# Tuning a minibinder against a DUF6265 domain-containing protein

Target, a DUF6265 domain-containing protein from Gammaproteobacteria (possibly one domain of it): MLRICCLLLLCLSDVYAAETLTLAPGQASPKASIEQLSWLAGHWRGEALGGTVEEHWAPPSAGSMAGTFKLSTDGKVKFYEIEIIREVNDSLMLQLKHFQHDLKGWEDKDQTVDFPLVKIEEDAAYFDGFTIRKISADEIHMFVVFEREPQLKQAVFKYNRVKP

Starting minibinder, 77 residues: MLDTQFFVIQVKRSDGRKRRYLIKVEKDGDELSFRQIAGPDDPEARIYPSLEEFLEEDFDPEEREEVERKIRKLMSR

Modelled complex:
Amino acid sequence: MLRICCLLLLCLSDVYAAETLTLAPGQASPKASIEQLSWLAGHWRGEALGGTVEEHWAPPSAGSMAGTFKLSTDGKVKFYEIEIIREVNDSLMLQLKHFQHDLKGWEDKDQTVDFPLVKIEEDAAYFDGFTIRKISADEIHMFVVFEREPQLKQAVFKYNRVKP
Amino acid sequence: MLDTQFFVIQVKRSDGRKRRYLIKVEKDGDELSFRQIAGPDDPEARIYPSLEEFLEEDFDPEEREEVERKIRKLMSR
């Protein structure tokens, strides 16, 4: 009885902890095509960080998908991201930069925040510390790793498709 | 009036590892509070009344200068 209860607790912990992956030092990103992420295209809305979060993603074109993120609270934008997922070395790279509400950038001119691909499945793309999971045609979850003492933690952004 | 700002800050360590922090800064009148958070509801996040205390308590020494510079730049905007 006690061993079964401990296993059940471990299983629940493993499920939450297993949503993000890390690219090991020296490990090459797996082969992938941007067309494998066509399901990401669209307008997505959710609630996070005490506000409304939205993402827009253009369909694949020229080996790339372009997107945006917006967090708003109390009717005001807190920040944006400009995002791309692009084909590179026969794999994929998720890259982004952050901007204030007035488009003044956070990162220096030539600096980006980069997430190389670790693994890709029919319903998920695992970038290094950033997983995009298809739940259904109209629901996706994003899992993003942040440092938080004493261990890494993942934030979860749950999005529903906004239909035209 | 409570004014809340969120910053995502990435630092590169001497061993080449990158660490990414989600930081929440709140201003209530003249009072500031700083915390790093892991998601929208993080009740265990420690809260610091000054940037100096936040840096000293929550960041490794090698990261502090870069984190401070980025936070001050973003806050001064």

The site combines target strands and loops. The binder's first strand meets the target's Leu49, Leu71, Phe79, His98 and Trp106, while its second and third strands lie against the target's Phe146 to Arg148. Its second helix and tail reach the target loop around Trp106. All structures and effects described here are predictions, with no binding measurements behind them.

Each candidate is built on, and compared with, the best design so far, called the baseline. Every change is in the binder.

## The first strand and the interface edges

Isoleucine in place of Phe6, with histidine in place of Arg77, is predicted to be neutral. On the first strand, isoleucine only grazes the target's Leu49, Leu71 and Phe79, where phenylalanine sits snugly. In the tail, histidine gives up arginine's salt bridge to target Asp102 but hydrogen-bonds to target Gln100. Neither change is kept.

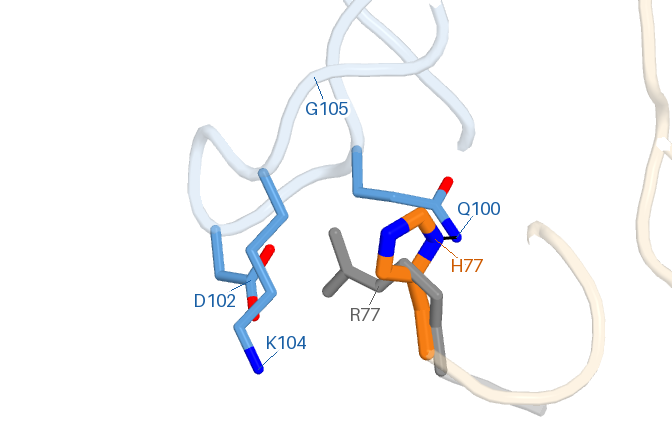
Histidine in place of Arg77 near target Gln100, Asp102 and Lys104, with the old side chain gray, the new one orange and target residues blue. Each close-up shows one of several predicted models, with close polar atoms joined by dashes; the text follows the consensus of the predictions, so the two can differ.

With tyrosine in place of Phe6 and glutamate in place of Arg46, computed binding goes down. Tyrosine loosens contact with the same hydrophobic patch, and loop position 46 loses its faint touch on target Arg148. A hydroxyl may suit that patch poorly, but the effects cannot be separated, and both changes are dropped.

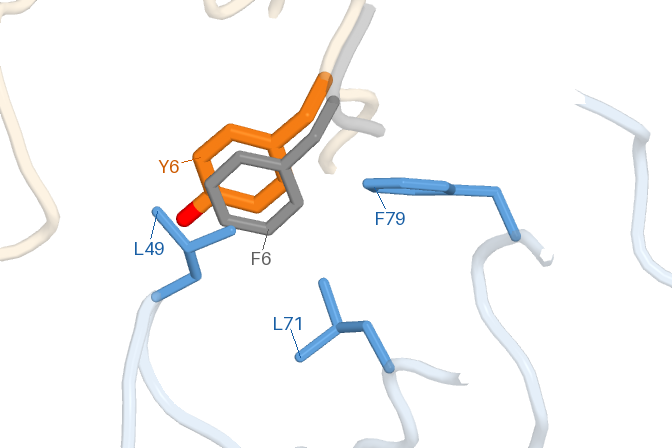
Tyrosine in place of Phe6, beside target Leu49, Leu71 and Phe79.

Alanine in place of Gln10, together with glutamate in place of Asp42, is predicted to impair binding. Position 10 loses marginal contact with target Thr112 and Val113, while position 42 loses its salt bridge to target Arg148. Glutamate keeps the charge, so its extra length may matter, though either change could be responsible. The baseline stands.

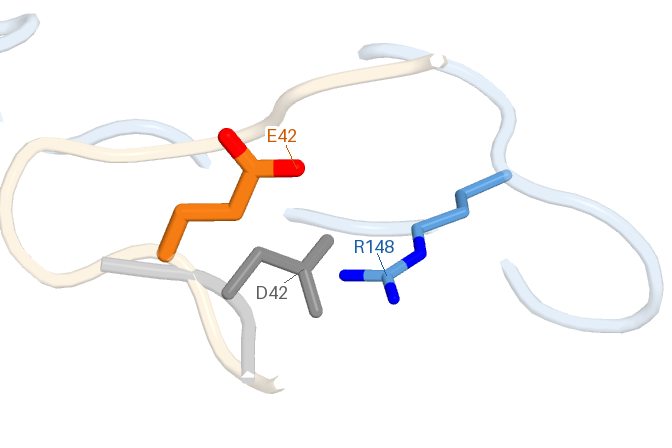
Glutamate in place of Asp42, with target Arg148.

Tryptophan in place of both Ile37 and Ala45 leaves predicted binding about unchanged. Trp37 settles against target Leu49, Gln154 and Ala155, where isoleucine makes little contact, but the binder's Asp42 and Glu44 lose their polar links to target Arg148. Gains and losses may cancel, and the candidate is set aside.

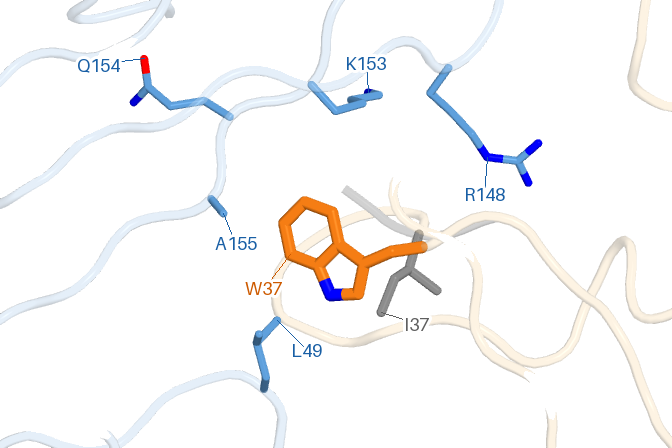
Tryptophan in place of Ile37, near target Leu49, Gln154 and Ala155.

Isoleucine in place of Phe6, this time alone, is predicted to be neutral. Contact with target Leu49, Leu71 and Phe79 again becomes slight, and the binder's Asp3 loses its salt bridge to target Lys78. An aromatic ring therefore seems dispensable if the replacement is hydrophobic. Phe6 stays.

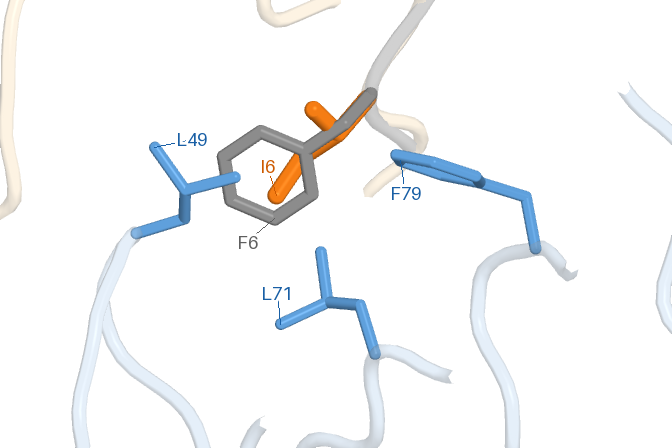
Isoleucine in place of Phe6, beside target Leu49, Leu71 and Phe79.

## The hydrophobic center

Computed binding goes up with tyrosine in place of Phe7 and isoleucine in place of Val8. Tyrosine preserves the ring contact with target Trp106. Isoleucine, one carbon larger than valine, keeps target His98 and Phe146 and also reaches target Phe79, from which the binder's Phe6 eases away. Better filling is a plausible cause, although neither change is tested alone. Both enter the baseline.

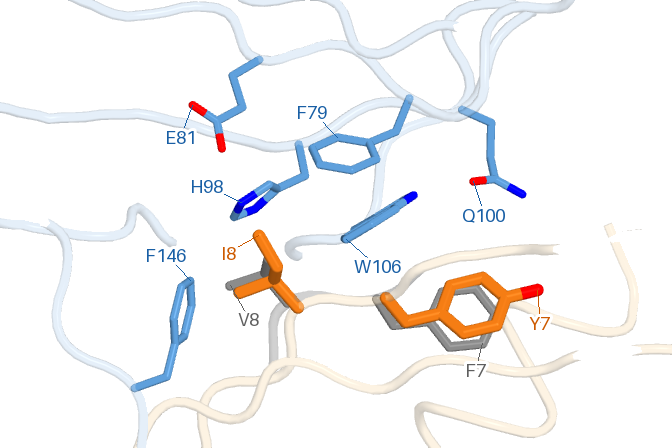
Tyrosine in place of Phe7 and isoleucine in place of Val8, among target Phe79, His98, Trp106 and Phe146.

Phenylalanine in place of Leu22 leaves computed binding about level. This second-strand position keeps target Phe146 and adds target Leu49, but the binder's Pro40 loses its own packing against that leucine. The larger side chain may simply redistribute contact, and it is not retained.

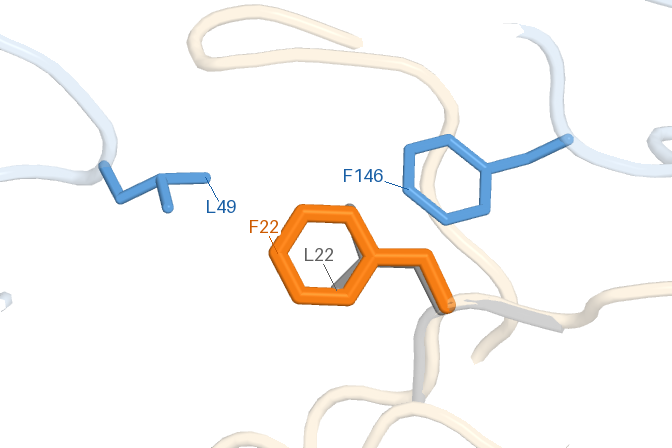
Phenylalanine in place of Leu22, with target Leu49 and Phe146.

The candidate with tryptophan in place of Phe6 is expected to be a weaker binder. The indole still rests on target Leu49 and Leu71 and extends to target Thr73 and Lys78, while the binder's Arg77 loses its hold on target Lys104. The added bulk may shift how the binder sits, so extra contact need not help. Phenylalanine remains.

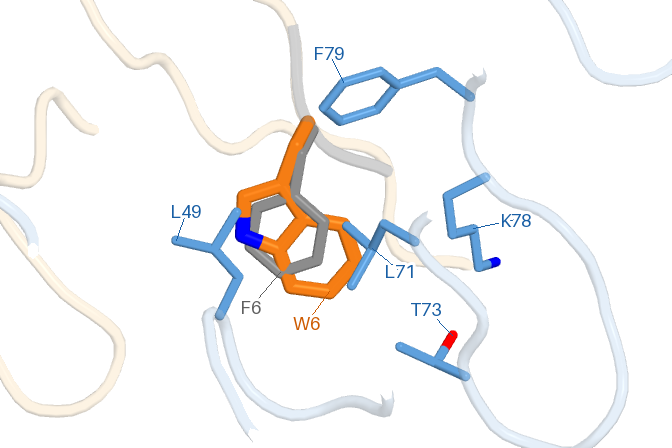
Tryptophan in place of Phe6, among target Leu49, Leu71, Thr73 and Lys78.

## The target's Glu147 edge and Trp106 loop

Serine in place of Tyr21, plus aspartate in place of Arg77, is predicted to be neutral. Serine gives up tyrosine's packing against target Glu147. Aspartate only brushes target Gln100 and Lys104 and lacks arginine's hydrogen bonds to the target backbone. Neither original side chain appears essential, but the baseline stays as it is.

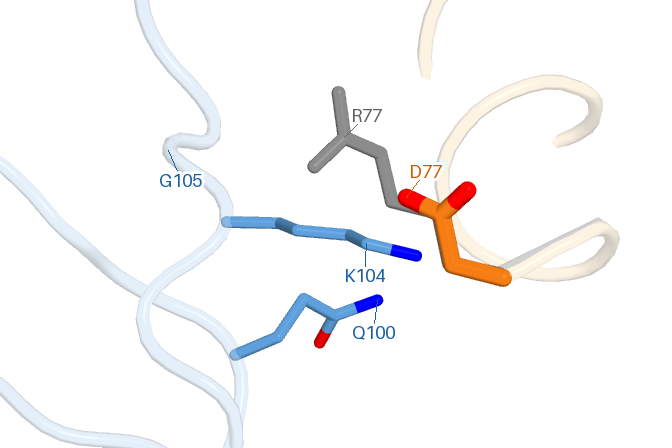
Aspartate in place of Arg77, near target Gln100, Lys104 and Gly105.

With valine in place of Gln36 and leucine in place of Arg77, predicted binding is improved. Position 36 loses its backbone hydrogen bond to target Arg148, and leucine keeps only the packing against target Gln100. Meanwhile, the binder's Lys73 gains a hydrogen bond to the backbone of target Trp106. That bond, or valine's preference for strands, might contribute, but neither change can be credited alone. Both are carried forward.

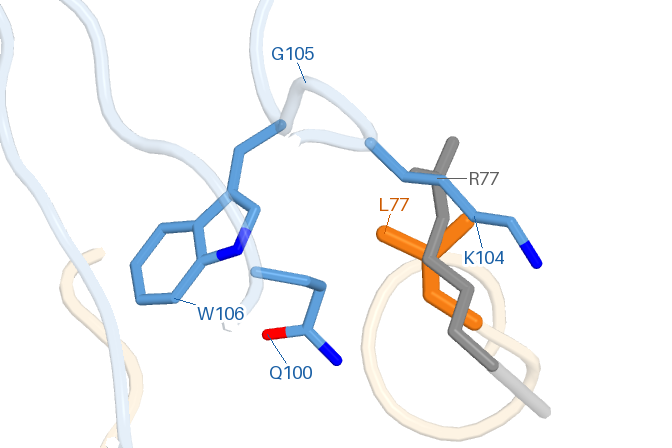
Leucine in place of Arg77, near target Gln100, Lys104 and Trp106.

Leucine in place of Tyr21 leaves predicted binding essentially unchanged. Close contact with target Glu147 fades, as it does with serine, which again suggests that this ring adds little. The change is not adopted.

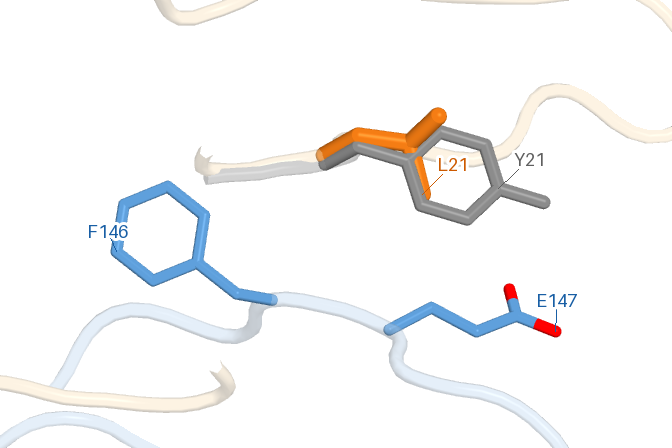
Leucine in place of Tyr21, beside target Phe146 and Glu147.

Proline in place of Arg46 is predicted to be neutral. Arginine has no lasting target contact in this baseline, and proline merely skims target Arg148. This loop position seems peripheral, and arginine stays.

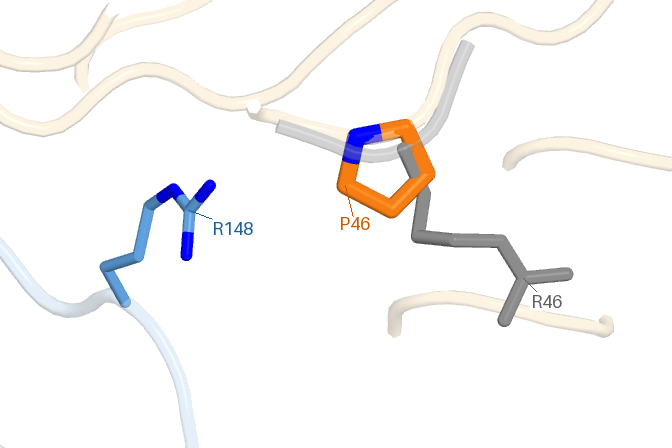
Proline in place of Arg46, with target Arg148.

Glutamine in place of Ile37, combined with tryptophan in place of Lys73, is predicted to be deleterious. Position 37 is marginal before and after. On the helix, tryptophan loses lysine's salt bridge to target Asp108 and its hydrogen bond to the target's Trp106 backbone. Those losses look the likelier cause, though they are not isolated. Both changes are discarded.

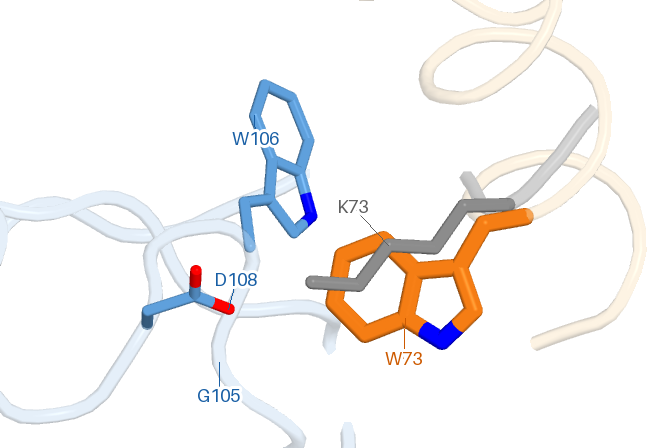
Tryptophan in place of Lys73, near target Gly105, Trp106 and Asp108.

## Around the target's Leu49 and Asp108

With asparagine in place of Phe6, computed binding goes down sharply. Packing against target Leu49 and Leu71 disappears, leaving only glancing contact with target Leu49 and Trp106. Since isoleucine also loosens contact yet is tolerated in the starting design, the problem is probably a small polar amide against a nonpolar surface. The baseline holds.

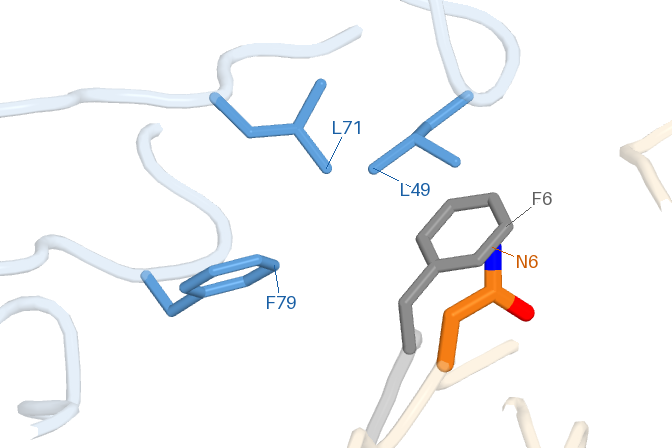
Asparagine in place of Phe6, beside target Leu49, Leu71 and Phe79.

Asparagine in place of Pro40 is predicted to improve binding. Proline leans on target Ala48 and Leu49, whereas asparagine keeps the alanine contact and hydrogen-bonds to the leucine's backbone. Proline cannot donate a hydrogen bond, so this loop position likely benefits from a residue that can. The change joins the baseline.

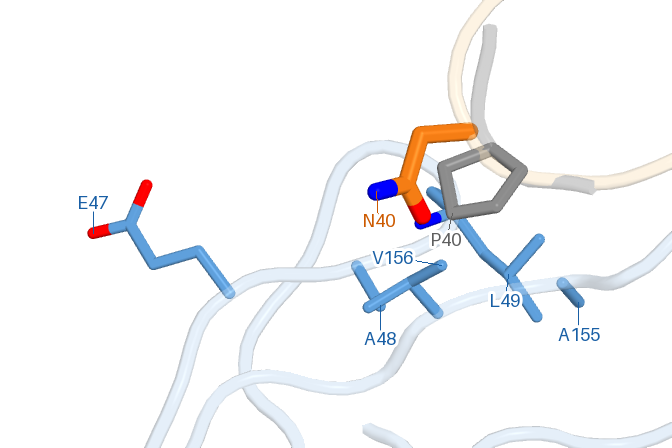
Asparagine in place of Pro40, near target Glu47, Ala48 and Leu49.

Histidine in place of Tyr21, along with aspartate in place of Lys73, greatly reduces predicted binding. Histidine loses contact with target Glu147. Aspartate forms a salt bridge with target Lys104 but forfeits lysine's links to target Trp106 and Asp108. Because position 21 tolerates other replacements, charge reversal near the acidic target Asp108 is the more probable culprit, though this remains an inference. Neither change is kept.

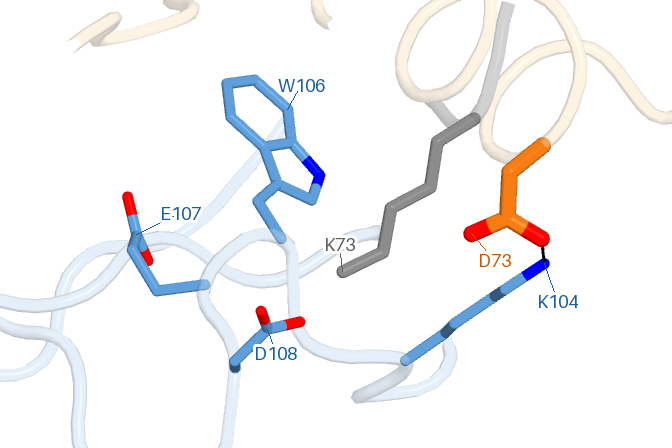
Aspartate in place of Lys73, among target Lys104, Trp106, Glu107 and Asp108.

## The whole interface

The best design overall: MLDTQFYIIQVKRSDGRKRRYLIKVEKDGDELSFRVIAGNDDPEARIYPSLEEFLEEDFDPEEREEVERKIRKLMSL

It carries Tyr7, Ile8, Val36, Asn40 and Leu77. Its interface is modelled with confidence, and it is expected to be a much stronger binder than the starting design.

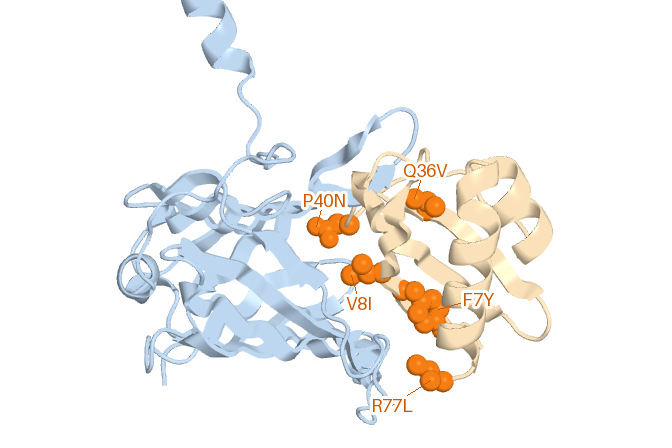
The final complex, with the target pale blue, the binder pale orange and side chains that differ from the start as orange spheres.

The predictions favor a largely hydrophobic first strand. Binder position 6 suits phenylalanine or isoleucine against target Leu49 and Leu71, while Tyr7 and Ile8 together cover target Trp106, Phe79, His98 and Phe146. On the second strand, the binder's Arg19 and Arg20, never varied, engage target Glu147, and its Leu22 rests on target Phe146.

Around that center, they favor specific polar partners: asparagine at 40 for the target's Leu49 backbone, probably lysine at 73 for target Asp108, and possibly aspartate at 42 for target Arg148. The binder's Val36 and Leu77 are favored as a pair, while positions 21 and 46 accept some substitution without gain. The predictions argue against a small polar or oversized side chain at position 6 and, less directly, against removing or reversing the positive charge at 73.